The target was a TetR/AcrR family transcriptional regulator C-terminal domain-containing protein from Streptomyces.

Target sequence: MYDYFGDKRRLFLAILSDVSESLLATGRRALDEHLPEDRPITTVGQLEAALTALAIDLGTTVVGSADYSAGFALVAQERLRTPTTDDDIETAPVQAALAERIARFAEDGLLDTDTPRLAADHFSALTLLLAYERQPVPATADLDEIRQIMIDGAHAFIRAYARREGHRPA

Starting nanobody, numbered sequentially along the chain: DVQLQESGGGLVQAGGSLRLSCAASGSIFDLKVIGWWRQAPGKEREFVARIRDGTEILLADSVKGRFTISIDSAENTLALQMNRLKPEDTAVYYCFAFRGKQYWGQGTQVTVSS

Backbone model:
């Protein structure tokens, strides 16, 4: 008996792997450009500007691209069908890298979080996921709305996570 | 839990010096980061200086050349030597540390008069 399901699954996973590699490369380039490890960020204002620039970059190169929007939808659909696979979709390394940078900002006192992975998830939800939810059809994507969502999401993240006021009561 | 207590704040004339100290309840070398932030009235909290992994120093641009951060291992204290003080350095100075989470001191007032 032929392994029809195995062959179809292998083709599908190969397509997902190609999309995932492109998304990983885009995400890592954006992180390195906007949150470089060799340039210290020492004010909340600097961090807000950097995160906003990161969000806009990702919005235009991931959500606003017809190829990436279609690939993102395909990845999300596959996760619904096979929820037991932990890391079949290779965006987790970019989230881990963002979480690591958030952890360093928390270590320096810029951000207030004990759970930098959750903070990274919140950042992505406020930016990429909301933009995709609002603009899920690549052919009709409104790039200005995507940009505004990314800006607003980064600002909301900073309001939620940055240390801005003085000593809080115990 | 890490307890942090600042001391050494006060009133000083512009051009003067102050030395702040921060006592930590456990070994300072067990902390991933220990350092100083400050907050002037009506302004956001501002990074001043920190030591990461007991050796890596970072100073804010506004204090480079005037402030020095160091650890006194014998006293288990963090020090901030503040020289050539300006009225703009007036703030509450907070010691902070990171070990799994952030810990903050109560703050010590530094006032620089013109």
């Amino acid at each position: 008996m032929y392994d029809y399901f195995g062959d179809k699954r292998r083709l599908f996973l190969a397509i997902l792997s190609d999309v995932s590699e492109s998304l990983l490369a885009t995400g890592r380039r954006a992180l390195d450009e906007h949150l470089p490890e060799d340039r210290p960020i020492t004010t909340v204002g600097q961090l807000e500007a950097a995160l906003t620039a990161l969000a806009i970059d990702l919005g235009t190169t991931v959500v606003g691209s017809a190829d990436y929007s279609a690939g993102f939808a395909l990845v999300a659909q596959e996760r619904l069908r096979t929820p037991t696979t932990d890391d079949d979709i290779e965006t987790a390394p970019v989230q881990a890298a963002l979480a690591e940078r958030i952890a360093r900002f928390a270590e320096d006192g810029l951000l207030d979080t004990d759970t930098p992975r959750l903070a990274a998830d919140h950042f992505s939800a406020l930016t990429l996921l909301l933009a995709y939810e609002r603009q899920p059809v690549p052919a009709t994507a409104d790039l200005d709305e995507i940009r505004q969502i990314m800006i607003d999401g980064a600002h909301a993240f900073i309001r939620a996570y940055a240390r801005r006021e003085g000593h809080r009561p115990a | 839990d890490v307890q942090l207590q600042e001391s050494g704040g006060g009133l000083v004339q512009a051009g003067g010096s102050l030395r702040l100290s921060c006592a930590a309840s456990g070994s300072i070398f067990d902390l991933k980061v220990i350092g100083w932030w400050r907050q002037a009235p009506g302004k956001e909290r501002e990074f001043v200086a920190r030591i990461r992994d007991g050796t890596e120093i970072l100073l804010a641009d506004s204090v480079k050349g005037r402030f020095t951060i160091s650890i006194d291992s014998a006293e288990n204290t963090l020090a901030l030597q503040m020289n050539r003080l300006k009225p703009e350095d007036t703030a509450v100075y907070y010691c902070f540390a990171f070990r799994g989470k952030q810990y903050w001191g109560q703050g010590t007032q530094v006032t620089v008069s013109s």

All structures and outcomes described here were computed, and none was measured.

The first variant combined F98W and G100A in the binder's CDR3, and it ranked level with the starting design, which remained the incumbent, or best design so far. F98 had rested against the target's A106 and E107. Tryptophan kept those contacts and reached the target's D114, while the binder's K32 lost touch with the target's E107. Position 100 only grazed the target's D114 as either glycine or alanine. The site apparently had room for a larger aromatic ring.

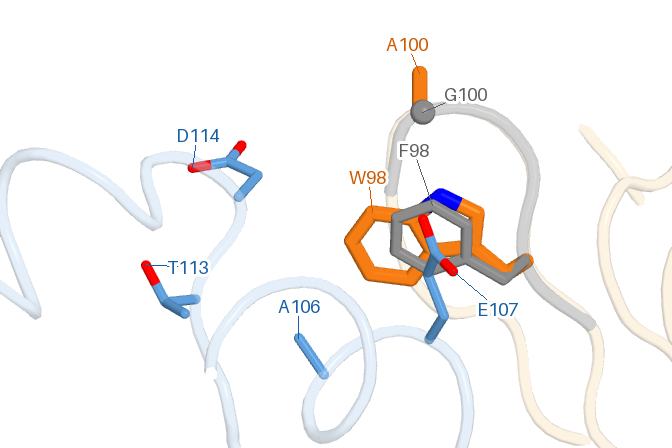
F98W and G100A near the target's A106, E107, T113 and D114, with old side chains in gray, new ones in orange and target residues in blue. Dashes in these pictures mark polar contacts in a single prediction; only those that persist from model to model count as bonds in the text.

V33M in CDR1, together with F96Y in CDR3, ranked far below the incumbent. V33 had lain against the target's E107 and F96 against its D108, but the variant could not be placed reliably on the target. Both substitutions lengthened a side chain already in contact, so crowding was plausible at either site.

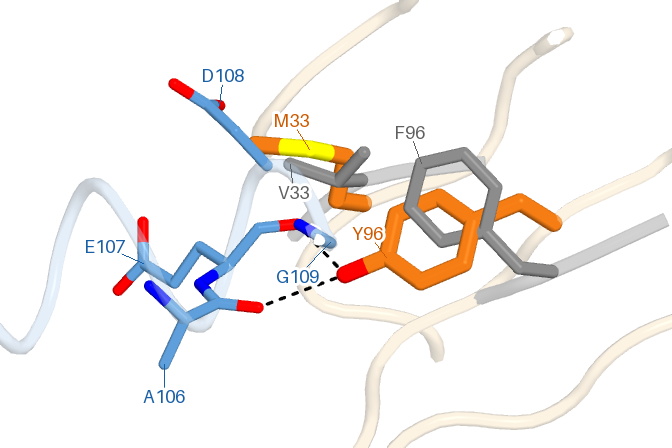
V33M and F96Y beside the target's A106, E107, D108 and G109.

Q102N in CDR3 left predicted affinity essentially unchanged and was not retained. Glutamine had made hydrogen bonds to the target's R163 and to the backbone of its A106 and L111. Asparagine, shorter by one methylene, kept only the bond to L111. Meanwhile the binder's framework residue E44 gained hydrogen bonds to the target's T43 and the backbone of its G45, which may have offset the losses.

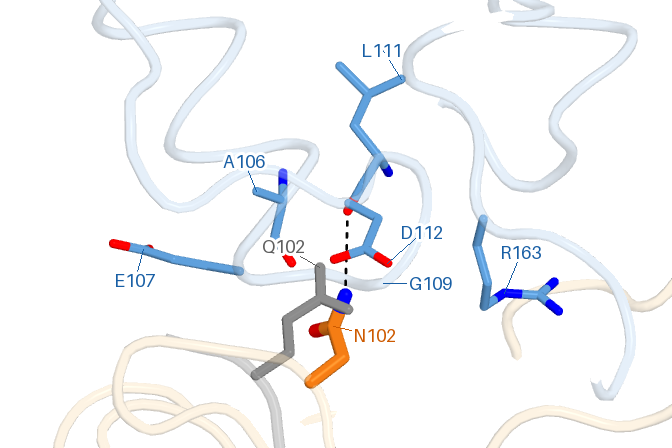
Q102N among the target's A106, E107, G109, L111, D112 and R163.

With R52D in CDR2 and F98R in CDR3, predicted affinity fell steeply. R52 had formed salt bridges with the target's E107 and D108, so aspartate would have set a negative charge against acidic partners. F98R also replaced the ring lying over the target's A106 and E107 with a flexible, charged chain. No dependable complex emerged, and either change could have been responsible.

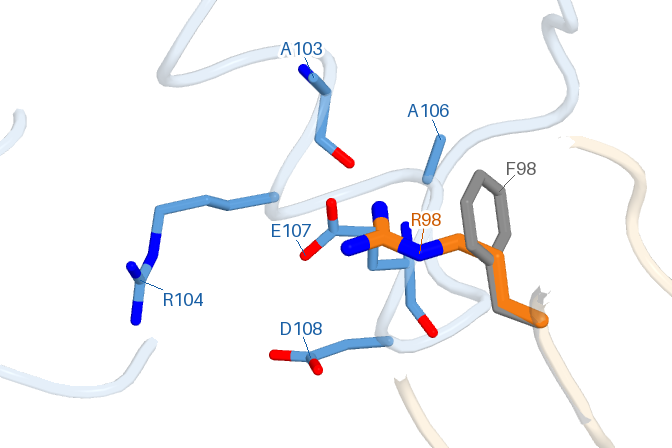
F98R overlaid on the incumbent's pose, with the target's A103, R104, A106, E107 and D108.

The pairing of V33I with Q102D also ranked much lower. Isoleucine added bulk beside the target's E107. Aspartate, unlike an amide side chain, cannot donate a hydrogen bond to a backbone carbonyl, and so might have been a poor partner for the target's backbone at A106 and L111. Without a trustworthy model of the complex, neither explanation could be checked.

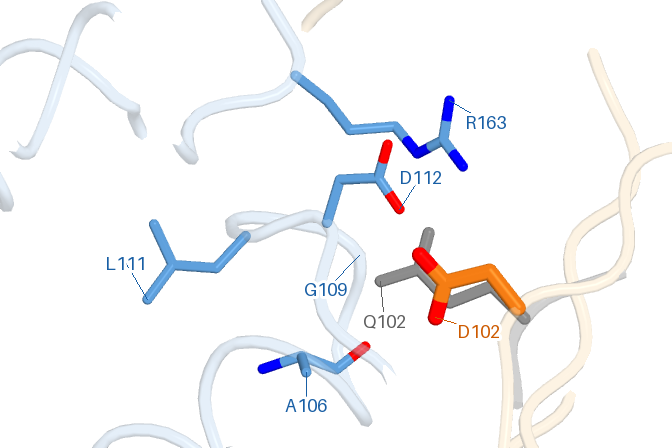
Q102D overlaid on the incumbent's pose, near the target's A106, G109, L111, D112 and R163.

Combining V33P with R50L in CDR2 brought a large decrease in predicted affinity. Leucine could not reproduce the salt bridge from R50 to the target's D108, and proline removed a backbone NH and constrained the chain next to the target's E107. Both were credible reasons why the binder no longer settled convincingly on the target.

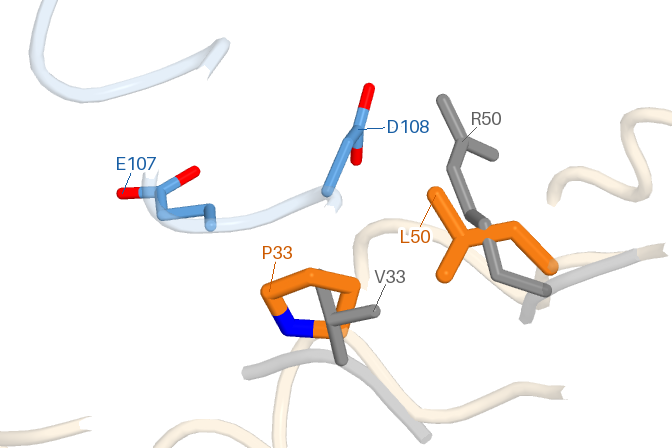
V33P and R50L overlaid on the incumbent's pose, beside the target's E107 and D108.

A variant carrying R50I and the CDR3 substitution K101G ranked far lower, and its binding geometry was unresolved. K101 had only brushed the target's D114, whereas R50 had paired directly with its D108. The lost salt bridge was therefore the likelier cause, although glycine could also have loosened CDR3, and each substitution removed a positive charge near an acidic surface.

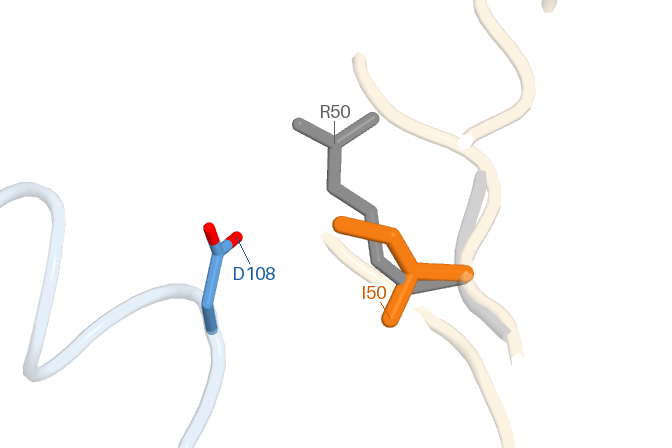
R50I overlaid on the incumbent's pose, next to the target's D108.

F98V, made alone, sharply decreased predicted affinity. Phenylalanine had offered a broad, flat face to the target's A106 and E107, and with valine no reliable complex was obtained. Since the tryptophan variant had held its rank, the position seemed to need a side chain with more reach and surface than a small branched one could supply.

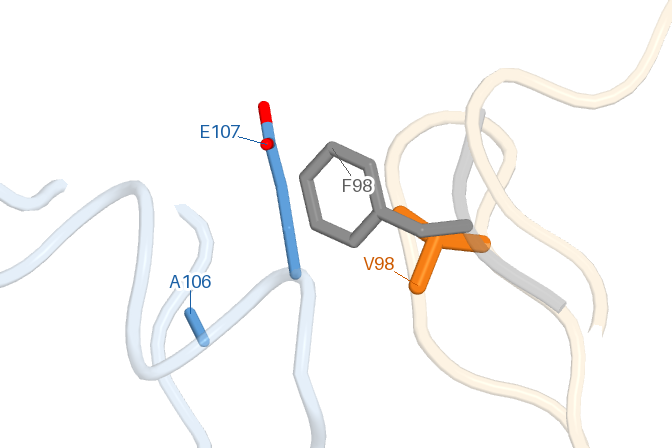
F98V beside the target's A106 and E107.

G100K made no appreciable difference to the ranking, and the starting design stayed in place. Like glycine, lysine made only glancing contact with the target's D114, and no salt bridge formed. A charge at the edge of an interface can remain surrounded by water and contribute little, as this one probably did.

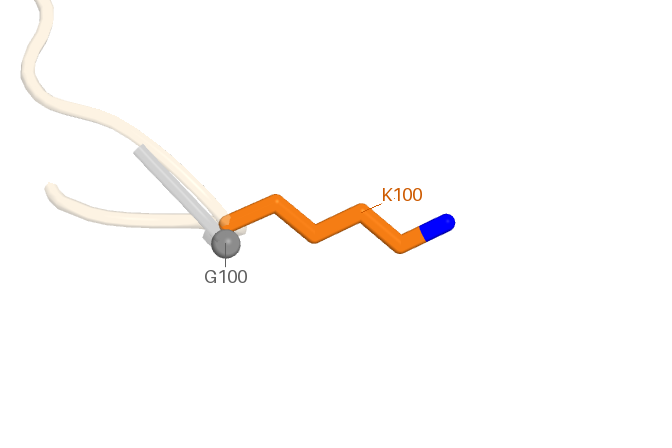
G100K, with no target residue close enough to be drawn.

When V33S was joined to F98L, the design dropped far down the ranking. Serine put a small polar group where valine had met the target's E107, and leucine removed the aromatic face from its A106 and E107. The pose was too uncertain to interpret. The result agreed with a need for a ring at binder position 98, but serine's share was unknown.

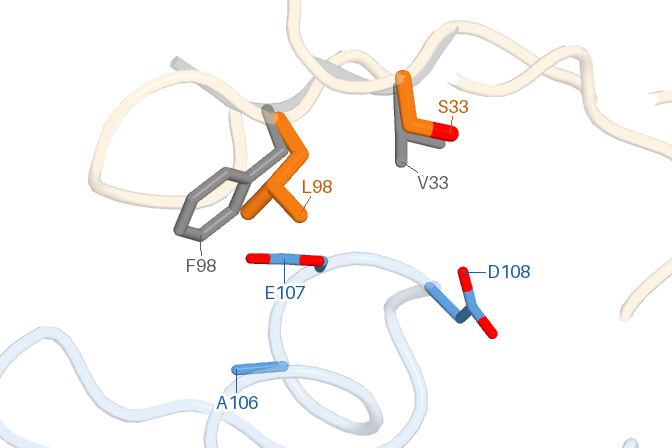
V33S and F98L overlaid on the incumbent's pose, near the target's A106, E107 and D108.

Predicted affinity decreased greatly with the single substitution V33Y. Valine's compact contact with the target's E107 gave way to a variant with no well-defined placement. Because nothing else had changed, this implicated position 33 directly, and suggested that the space there could not accommodate a large ring.

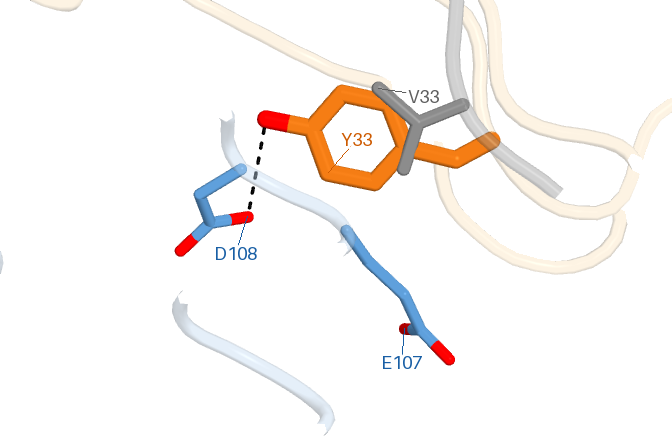
V33Y beside the target's E107 and D108.

V33A ranked on a par with the incumbent and did not replace it. Alanine still touched the target's E107, so valine's extra methyl groups appeared dispensable. Elsewhere, the binder's R52 lost its salt bridge to the target's D108, while the binder's framework residue R45 gained a hydrogen bond to the target's G109 backbone and contact with its R163. These shifts may have cancelled out.

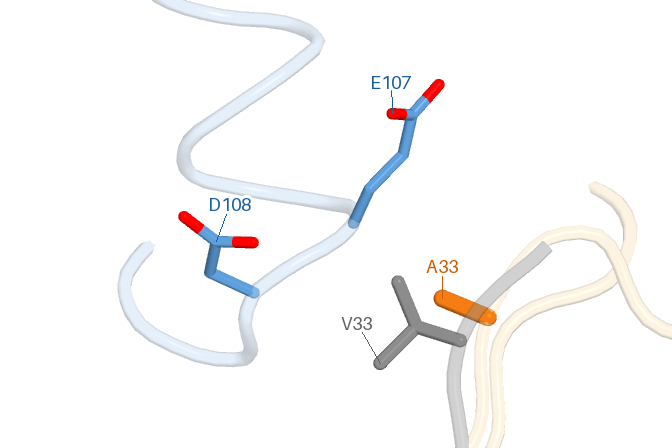
V33A beside the target's E107 and D108.

Together, V33L and R52K ranked well below the incumbent, by a large margin. Leucine enlarged the side chain facing the target's E107. Lysine preserved the charge that had engaged the target's E107 and D108, but lacked arginine's reach and its flat array of hydrogen-bond donors. The complex could not be modelled with confidence, leaving the two effects entangled.

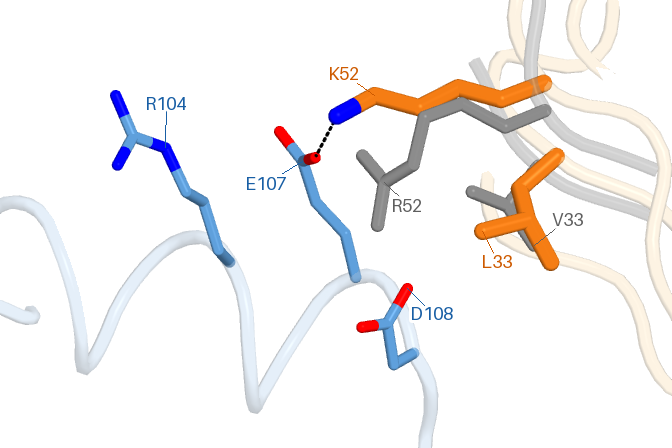
V33L and R52K near the target's R104, E107 and D108.

V33A was then combined with L59M in CDR2, and predicted affinity increased, making this variant the incumbent. Alanine again touched the target's E107, and the binder's R52 again gave up the target's D108. L59 had made no consistent contact, whereas methionine lightly brushed the target's P40. The binder's E44 also gained hydrogen bonds to the target's T43 and G45 backbone.

Since V33A alone had been neutral, L59M appeared to make the difference, at least alongside alanine. The contacts did not fully explain why: the touch on the target's P40 was faint, and the same bonds from the binder's E44 had appeared earlier without a gain.

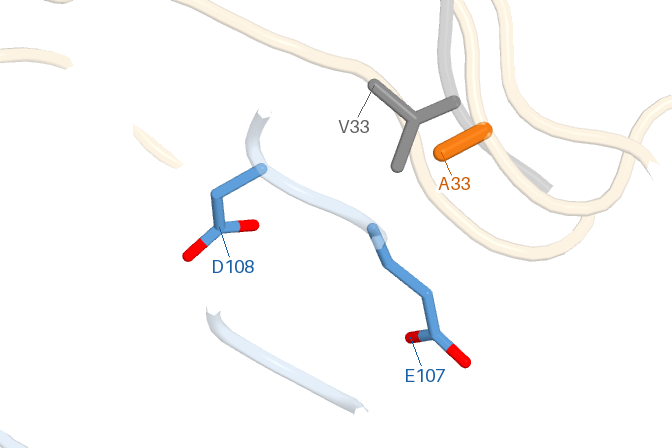
V33A beside the target's E107 and D108.

Added to this incumbent, G100K left the ranking much as it was and was set aside. Lysine once more only skimmed the target's D114, and the binder's framework residue E46 lost contact with the target's T43. Position 100 thus seemed peripheral in both backgrounds.

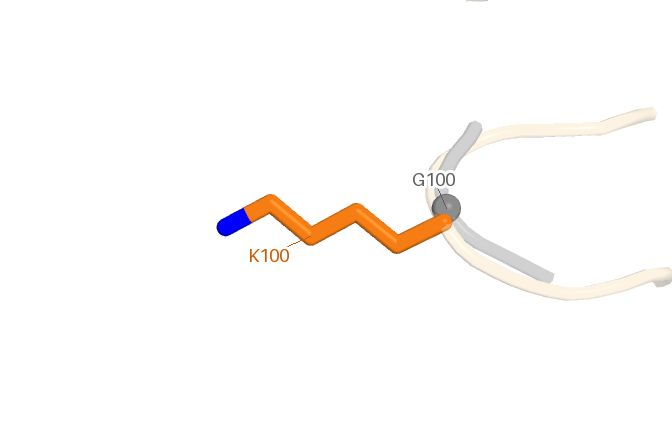
G100K, shown without target residues because none lies close enough.

Q102N, made on the design carrying V33A and L59M, ranked higher and became the incumbent. Here glutamine had touched the target's G109 and bonded to the backbone of its A106 and L111, and asparagine kept only the L111 bond. The binder's R45 also lost hydrogen bonds to the target's G109 and R163 backbone, and the binder's W37 lost a packing contact with the target's D108.

These losses did not account for the improvement. One possible factor was that glutamine in this background had no bond to the target's R163 to surrender, so shortening it may have cost less than before.

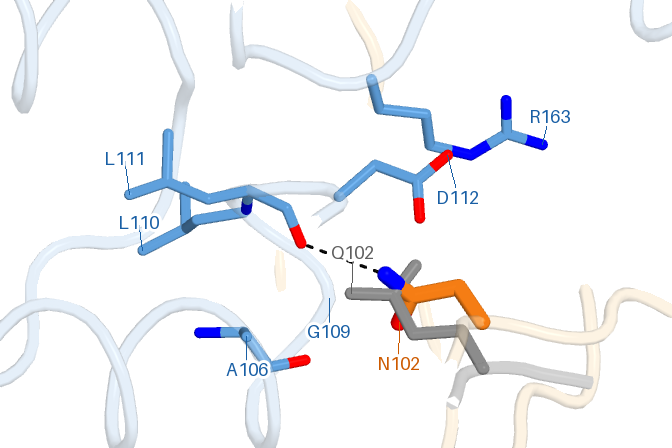
Q102N among the target's A106, G109, L110, L111, D112 and R163.

R52T with N102I produced a steep fall in predicted affinity, and the incumbent stood. R52 had formed a salt bridge with the target's E107 while lying against its like-charged R104, and threonine was too short and uncharged to take over that role. Isoleucine's side chain could not replace the hydrogen bond from N102 to the target's L111 backbone. No credible pose remained, and the two losses could not be separated.

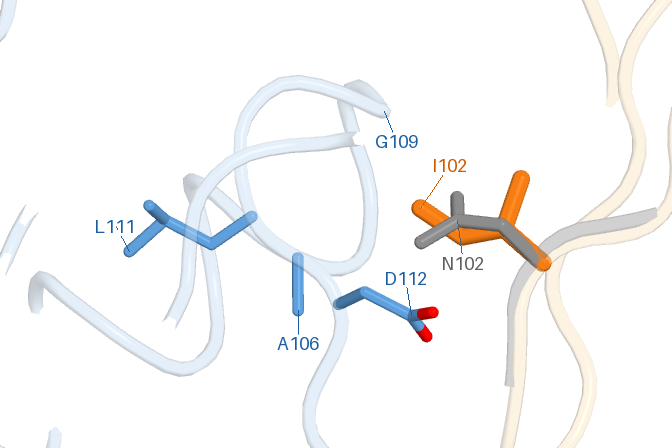
N102I overlaid on the incumbent's pose, near the target's A106, G109, L111 and D112.

The best design overall carried V33A, L59M and Q102N. It ranked above the starting nanobody, and its interface was predicted with moderate confidence.

Final sequence: DVQLQESGGGLVQAGGSLRLSCAASGSIFDLKAIGWWRQAPGKEREFVARIRDGTEILMADSVKGRFTISIDSAENTLALQMNRLKPEDTAVYYCFAFRGKNYWGQGTQVTVSS

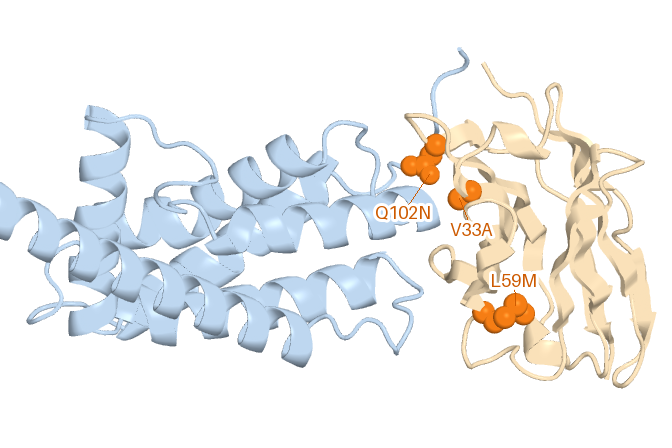
The final complex, with the target in pale blue, the binder in pale orange and the side chains that differ from the start as orange spheres.

The predictions favored a binder built around the target's stretch from A106 to L111. Its acidic E107 and D108 were met by the binder's R52 and R50, respectively. Every variant that replaced either arginine ranked far lower, although each also carried a second substitution. Binder position 98 favored an aromatic ring over the target's A106 and E107, with phenylalanine or tryptophan accommodated. Position 33 favored a small nonpolar residue, alanine or valine. Position 102 was best served by a neutral amide bonding to the target's L111 backbone, and asparagine had the advantage only in the presence of A33 and M59.

Around this core, the binder's F96 and W37 covered the target's D108 to L110, and the binder's W104 lay against the target's R163. The binder's E44, E46, F47 and L58 engaged the target's P40 to G45. Of these supporting residues only F96 was varied, and never alone, so their ideal side chains remained unknown.

The changes most clearly disfavored were a large ring at binder position 33 and a small branched residue at 98. The paired substitutions also counselled against removing either arginine or the amide at 102, while added bulk or positive charge at position 100 brought no predicted benefit.